The binder covers a surface made of strand edges, the side of a helix and neighboring loops, where exposed phenylalanines lie among polar and charged side chains. That surface belongs to a Flavobacteriales protein, the phage integrase SAM-like domain and Arm DNA-binding domain-containing protein, and the sequence here may be only one domain of it.

Target: MNNNKLNILFVLDKVNTNSKGIAPLRCRVTYLQERKVFSIGLFINPNNWDSKKQLAKPPNEENNFINTQLSLIKNNINQAFLFLQVKEEKFDVNDIYTQYKGETLAREYGVLEYYEIYLEKLKKLIDVEIKKQTWDKFSYIRDDVKEFIKFYYKKSDIKLKDLDFNFITEFEYYSKTELKHQQVTINKSLQRFKKVVKQAVIQKYLESNPFEEHNPVKYY

Starting design, a minibinder of 66 residues: SLAEFERRVLEFVSRNYRNPNPLLFKQFFRFYEDLSPRDAFRKLVEYRREVFGDPEFGRDFGRFLQ

The predicted pose of the binder on its target:
Amino acid sequence: MNNNKLNILFVLDKVNTNSKGIAPLRCRVTYLQERKVFSIGLFINPNNWDSKKQLAKPPNEENNFINTQLSLIKNNINQAFLFLQVKEEKFDVNDIYTQYKGETLAREYGVLEYYEIYLEKLKKLIDVEIKKQTWDKFSYIRDDVKEFIKFYYKKSDIKLKDLDFNFITEFEYYSKTELKHQQVTINKSLQRFKKVVKQAVIQKYLESNPFEEHNPVKYY
Amino acid sequence: SLAEFERRVLEFVSRNYRNPNPLLFKQFFRFYEDLSPRDAFRKLVEYRREVFGDPEFGRDFGRFLQ
Repeated sequence: MNNNKLNILFVLDKVNTNSKGIAPLRCRVTYLQERKVFSIGLFINPNNWDSKKQLAKPPNEENNFINTQLSLIKNNINQAFLFLQVKEEKFDVNDIYTQYKGETLAREYGVLEYYEIYLEKLKKLIDVEIKKQTWDKFSYIRDDVKEFIKFYYKKSDIKLKDLDFNFITEFEYYSKTELKHQQVTINKSLQRFKKVVKQAVIQKYLESNPFEEHNPVKYY
Repeated sequence: SLAEFERRVLEFVSRNYRNPNPLLFKQFFRFYEDLSPRDAFRKLVEYRREVFGDPEFGRDFGRFLQ
């Protein structure tokens, strides 16, 4: 088995220098004699770039920020490389890049924000897989959740990651005491809301289902 | 204006991302300071897609503005 080395180099993109003489920095990853060059979202005055040391100079707030970002990028590429090495599959430089890009900046979606995404997708299924009435039921529950969040949390929305078991028990209590709903109606509303949250987990908008242990209240 | 566009972008990312990193956006807007807001938006969408693997940015920011 050949001893293959990963090489990471940051290079100035002088061709794309702007009117103030600032140039983008790019990253070049070399593996198995193949290269992948890509943008890293950093920009620097060429006079402040030390290509031999691979860092921004002199020390100052902006250059220290740039150097921190370069170190993080290098670490993330190395982590992607190590992950692929433990697999029993051959890989090339494009696989390293793809794995590195699989590291996503965590976008934190709101509960109501995601619910709108869910409703928009569900709306396209009207008269294909569902009736309009089914979509209306999910929409009414979205309105109830919106008013509950305003009532209980005093906010226009909360983050999906902040959902917990208390949310669903307090929403159930709110539905009973403020909305005056019957338990049959409440159970259906909770079932539909849980379906939306479960889909958020499936689609990776949320890491885990906070309502896994929740059971509907039985009525006699 | 571009300055107003930048302000709205920074507002959006500070509310909606775990690690918003506003200094990174300041570098972007300094680099593209001569662009119209429309052209800067197109570059920003490309930037988010290419640098952070964030293909939903354009949709999500558009919703934020509405």

Every structure and every verdict on binding below comes from computation rather than experiment. Each candidate makes substitutions in the baseline, the best design so far.

The first candidate is Q27L + R48M. In binder helix 2, Gln27 hydrogen bonds to the target's Glu62 and Phe43 backbone and rests against its Ile66. Binder Arg48, in helix 3, has no lasting target contact. The predicted effect is positive, and both substitutions enter the baseline. Leu27 lies against target Phe65, while Met48 stays off the interface. Covering an aromatic ring with leucine may be favorable, but neither substitution can be credited separately.

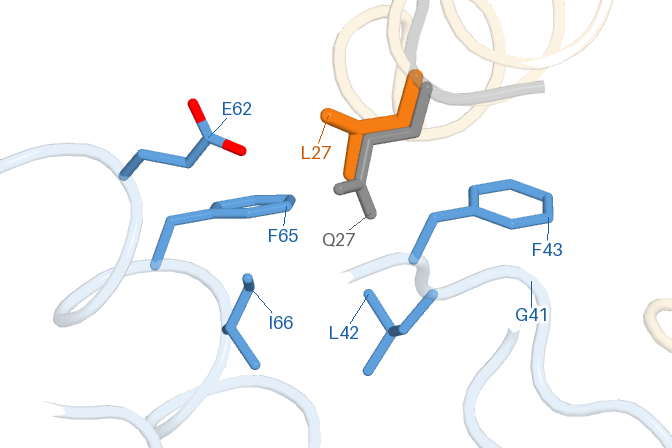
Q27L near target Phe43, Glu62, Phe65 and Ile66, with the old side chain gray, the new one orange and target residues blue. Each close-up shows one of several predicted models, with close polar atoms joined by dashes; the text counts only contacts that most of the models share.

F5L replaces a helix 1 phenylalanine that has no regular partner on the target. Predicted binding is stronger, and Leu5 is carried forward. The leucine has no partner either, but a salt bridge appears between binder Asp54 and target Arg107. The binder's helices may settle differently, since local contacts do not explain the result.

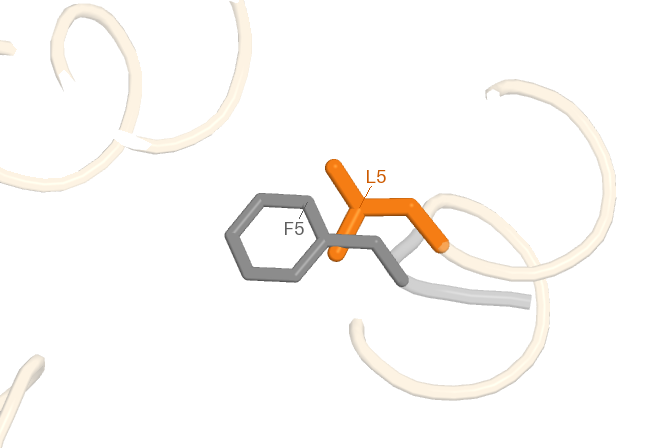
F5L, with no target residue near enough to draw.

Y17S + D34H alters two binder loops. Tyr17 leans on target Ala106 and Arg107, and Asp34 hydrogen bonds to target Ser19. The result is a predicted loss. The binder shifts, with Ser17 reaching the target's Gly110 backbone and Asp157, and His34 only grazing target Asn18. Binder Asn16 and Arg18 lose their backbone pairing with target Glu108 and Ala106, a plausible cost that either substitution could have caused.

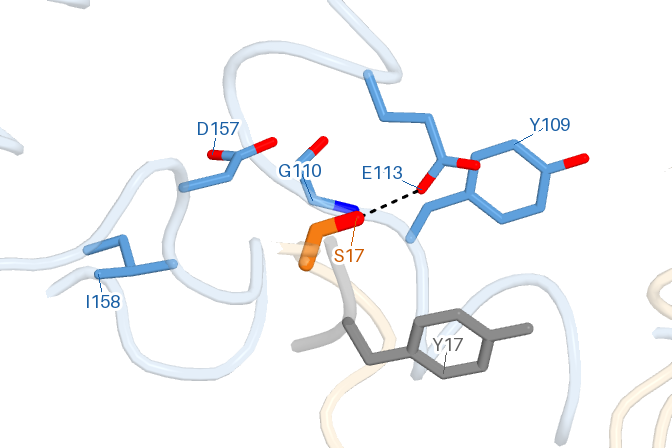
Y17S near target Gly110 and Asp157, with the earlier binder superimposed on the new pose.

V9L + L27Q enlarges a helix 1 valine outside the interface and restores glutamine in place of Leu27, which touches target Glu62 and Phe65. Predicted binding is about the same, so the baseline stands. Leu9 makes no lasting contact, and Gln27 still meets target Phe65. Unless Leu9 compensates, leucine at position 27 seems to offer little over glutamine.

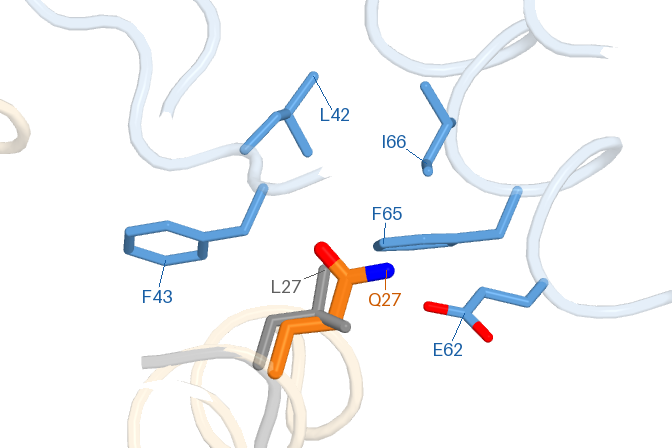
L27Q among target Phe43, Glu62, Phe65 and Ile66.

Y47F removes the hydroxyl from a helix 3 tyrosine that lies over target Gly41. The predicted effect is neutral, and the baseline keeps tyrosine. Phe47 covers the same glycine. Having no side chain, glycine leaves the strand backbone open to a ring, and the hydroxyl appears dispensable.

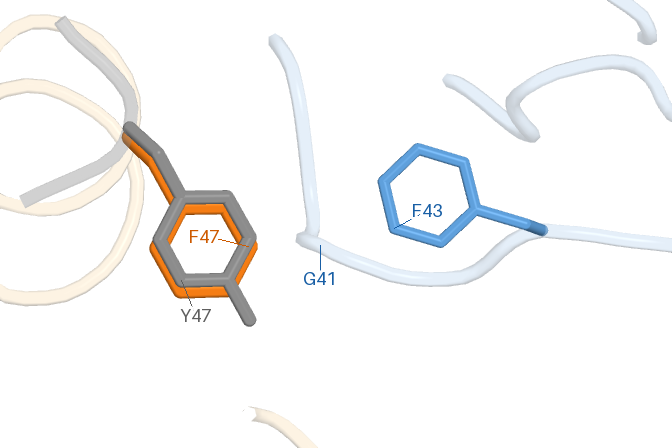
Y47F beside target Gly41 and Phe43.

In R18M + L27V, the binder gives up a loop arginine that forms a salt bridge with target Glu108, lies against Ala106 and hydrogen bonds to the target backbone at Leu105, Ala106, Lys204 and Tyr205. Binder Leu27 touches target Glu62 and Phe65. A large predicted loss follows. Met18 retains the backbone pairing with Ala106 and touches Glu108, but the salt bridge and the other hydrogen bonds are gone. Val27 contacts target Phe43 instead of the helix. Losing arginine's polar network is a likely cause, though the shorter, branched valine may contribute.

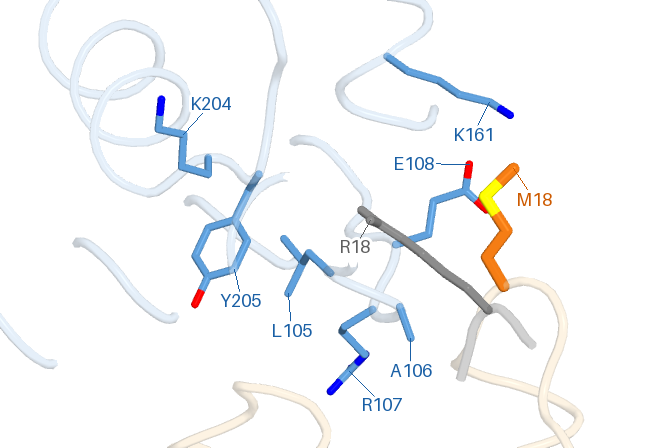
R18M near target Leu105, Ala106, Glu108, Lys204 and Tyr205.

R18W + E33W replaces the same arginine along with Glu33, a binder loop residue that forms a salt bridge with target Lys20. This pair is expected to hurt. Trp18 keeps the backbone pairing and spreads over target Ala106, Glu108 and Glu207, while Trp33 rests on Lys20. Binder Asp34 also loses its bond to target Ser19. Aromatic bulk seems a poor exchange for charge pairing at one or both sites.

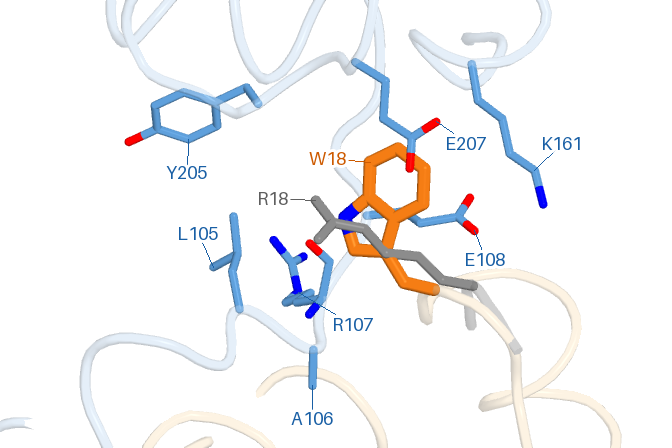
R18W beside target Ala106, Glu108 and Glu207.

Next is N16Q + R30N. Binder Asn16, in helix 1, pairs backbone to backbone with target Glu108 and hydrogen bonds to target Lys159. Arg30, in binder helix 2, forms a salt bridge with target Glu62. Predicted binding holds level, and neither substitution is kept. Gln16 preserves both interactions, whereas Asn30 merely brushes target Asn18. The missing salt bridge may be worth little, as is common for ion pairs exposed to water.

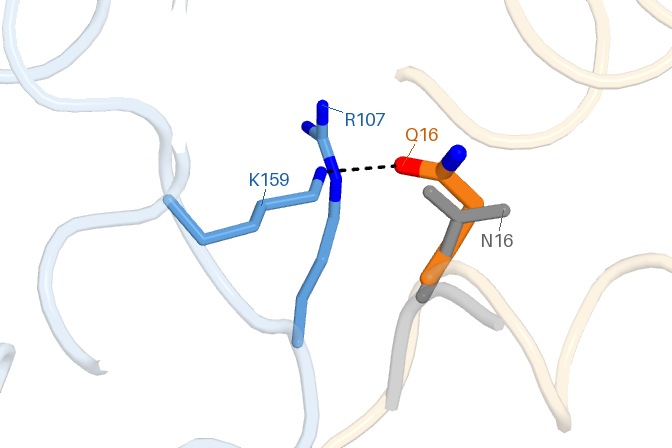
N16Q near target Arg107 and Lys159.

D54Y changes the binder loop aspartate that pairs with target Arg107. Predicted binding is weaker. Tyr54 lies against the arginine, but the salt bridge disappears, as does the one from binder Asp60 to the same residue. Arg107 appears to suit an acidic neighbor better than a bulky ring.

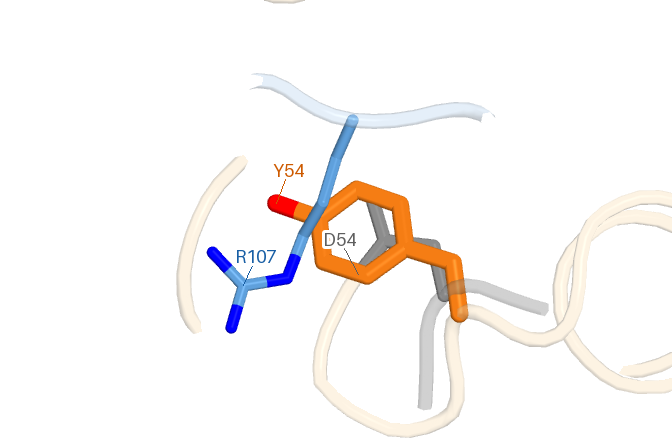
D54Y next to target Arg107.

N16H + E50R replaces binder Asn16, the partner of target Glu108 and Lys159, and reverses the charge of Glu50 in helix 3. That glutamate hydrogen bonds to target Ser39 and, through its own backbone, to target Lys101. No real change is predicted, and the baseline stays. His16 drops the Lys159 bond but keeps the backbone pairing, and Arg50 engages the same partners as glutamate. Backbone contacts probably make both positions tolerant.

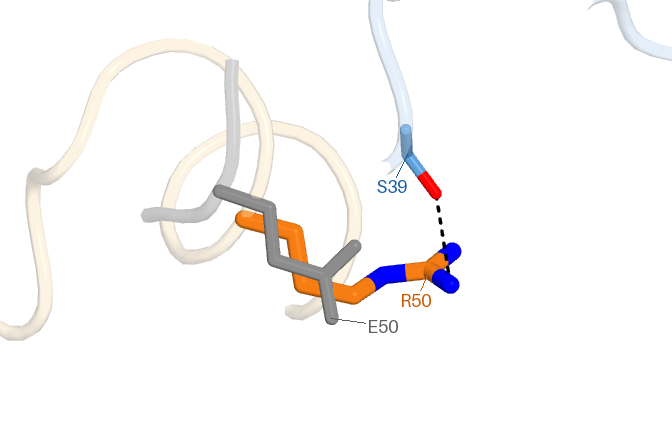
E50R beside target Ser39.

Y47M puts a flexible side chain in place of the binder ring over target Gly41. It is expected neither to help nor to hurt, and is set aside. Met47 still covers the glycine, suggesting that aromaticity is optional. The bridge from binder Asp54 to target Arg107 also lapses here, so its loss alone may not explain the D54Y result.

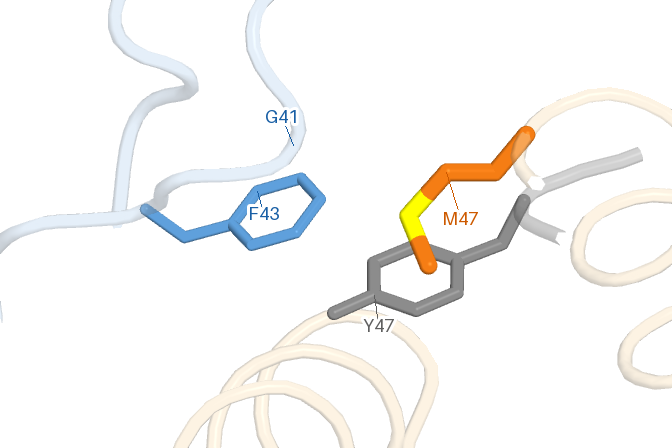
Y47M near target Gly41 and Phe43.

L27H + Y47V changes both the binder leucine against target Glu62 and Phe65 and the tyrosine over target Gly41. The predicted effect is strongly negative. His27 contacts target Leu42, Phe43, Phe65 and Ile66 and bonds to the Phe43 backbone. Val47, however, scarcely reaches Gly41, and binder Val51 loses touch with it. Uncovering the strand or partly burying a polar histidine could outweigh the added contacts.

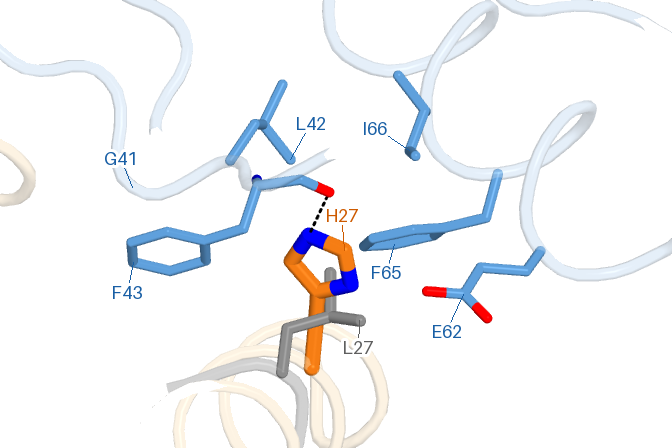
L27H among target Leu42, Phe43, Phe65 and Ile66.

F31Y + Y47F adds a hydroxyl to one binder ring and removes it from the one over target Gly41. Phe31, in helix 2, nestles among target Asn18, Ile22, Ala23, Pro24 and Phe43, with its backbone bonded to Asn18. Predicted binding is essentially unchanged, as is the baseline. Tyr31 gains a hydrogen bond to the backbone of target Asn16 and loses contact with Ala23, perhaps an even trade. Phe47 stays on the glycine.

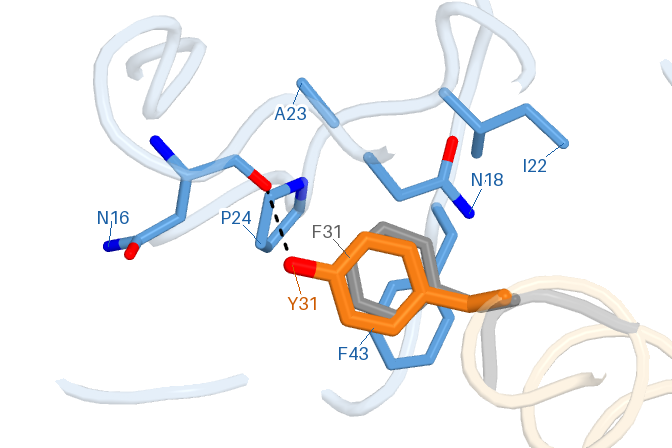
F31Y with target Asn16, Asn18, Ile22, Pro24 and Phe43.

L23V shortens a helix 2 leucine that touches target Phe65. There is no predicted gain or loss, and the baseline is retained. Valine reaches the same ring, so this contact apparently does not need leucine's full length.

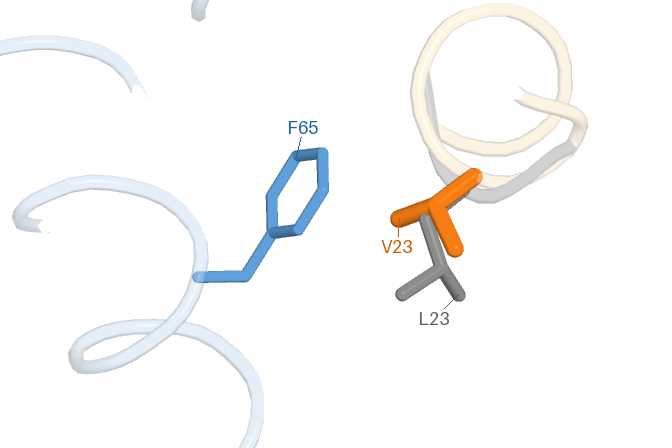
L23V beside target Phe65.

R30E + F31Y reverses the binder charge paired with target Glu62 and again modifies the ring beside target Ile22 and Pro24. The predicted effect is roughly neutral, and the pair is not adopted. Glu30 now sits near a like charge, while Tyr31 repeats its bond to the target's Asn16 backbone. Together with the R30N candidate, this suggests that the salt bridge at position 30 matters little.

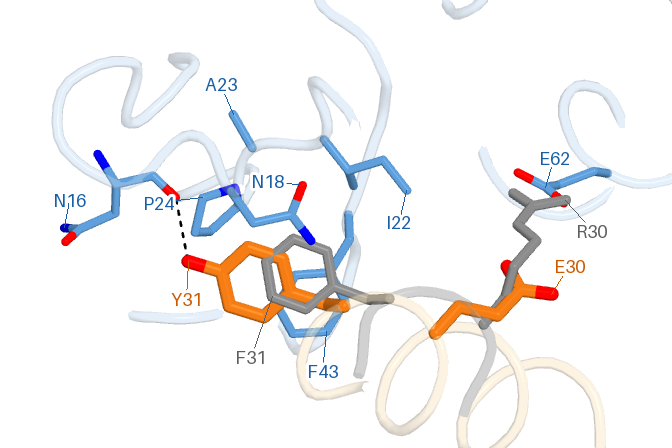
R30E and F31Y near target Asn16, Asn18, Ile22, Phe43 and Glu62.

N21S + L23Q changes a loop asparagine and a helix 2 leucine, both touching target Phe65. The outcome is a predicted gain, and both join the baseline. Ser21 all but leaves the ring, Gln23 stays against it, and binder Tyr47 gains a hydrogen bond to the target's Gly41 backbone. That bond also appears in candidates with no predicted gain, so the contacts give no clear explanation. A smaller loop residue or a more polar helix surface may suit this spot.

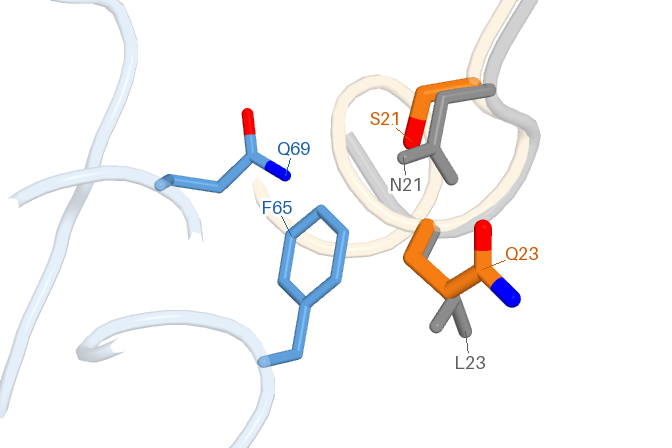
N21S and L23Q near target Phe65 and Gln69.

D34L puts a hydrophobic side chain in place of the binder loop aspartate bonded to target Ser19. Predicted binding is far weaker. The binder can no longer be placed reliably, so the contacts of Leu34 are unknown. Leucine's side chain cannot hydrogen bond, and the aspartate may be needed to hold Ser19, to shape its own loop, or both.

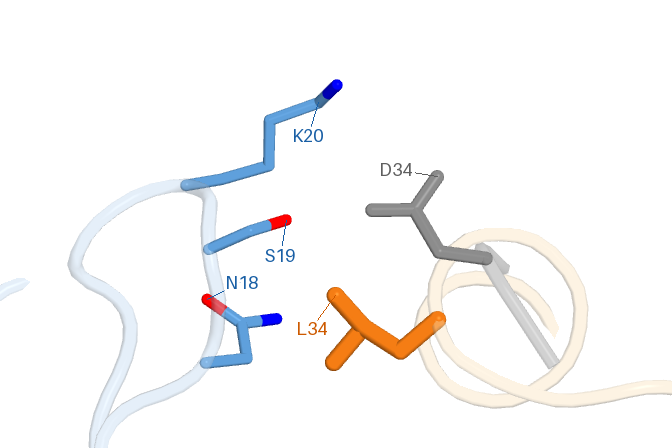
D34L near target Asn18, Ser19 and Lys20, with the variant superimposed on the earlier design's pose.

F31Y + A40V modifies the binder ring that sits among target Asn18, Ile22, Ala23, Pro24 and Phe43, and enlarges a helix 3 alanine with no regular target contact. Predicted binding stays comparable, and neither substitution is retained. Tyr31 again bonds to the target's Asn16 backbone, and Val40 remains off the interface. The site seems to accept either ring.

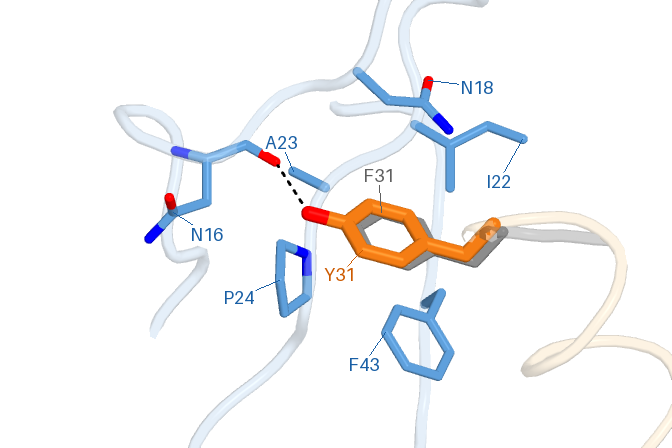
F31Y amid target Asn16, Asn18, Ile22, Ala23, Pro24 and Phe43.

The best design overall carries F5L + N21S + L23Q + Q27L + R48M. Its predicted binding is far stronger than that of the start, and its interface is modelled with confidence.

Final design: SLAELERRVLEFVSRNYRNPSPQLFKLFFRFYEDLSPRDAFRKLVEYMREVFGDPEFGRDFGRFLQ

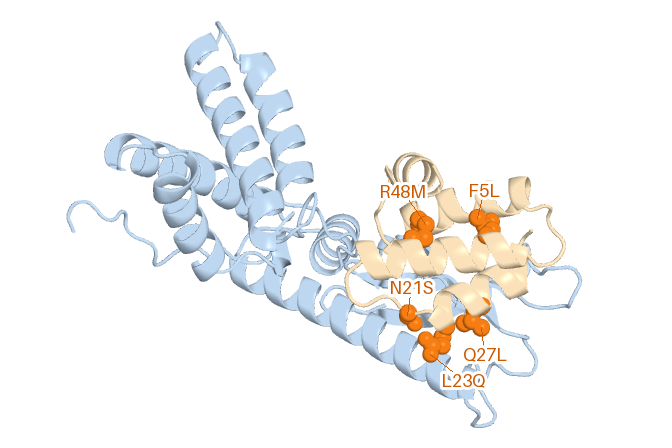
The final complex, with the target pale blue, the binder pale orange and side chains that differ from the start as orange spheres.

The predictions favor a binder that combines hydrophobic cover with specific polar contacts to the target's loops. The clearest case is binder Asp34, bonded to target Ser19, where leucine alone brings a large predicted loss. They also favor arginine at binder position 18, beside target Glu108, although its replacements always come with another substitution. Backbone pairing from binder positions 16 and 18 is best preserved, along with acidic residues at 54 and 60 facing target Arg107.

For the hydrophobic cover, the models favor phenylalanine or tyrosine at binder position 31, against target Ile22, Pro24 and Phe43. Position 47 suits a side chain long enough to cover target Gly41, whether tyrosine, phenylalanine or methionine, with binder Val51 alongside. Leucine or glutamine serves at 27 against target Phe65, and Ser21 with Gln23 is the preferred binder pair nearby. Binder positions 16, 30 and 50 tolerate the changes tried, while Leu5 shows that a residue outside the interface can improve the prediction.

The predictions argue against trading the binder's charged loop residues at 18, 34 and 54 for hydrophobic or aromatic ones. Valine or histidine at 27 and valine at 47 also warrant caution, though each is seen only in a pair. Extra contacts alone are no assurance of stronger predicted binding.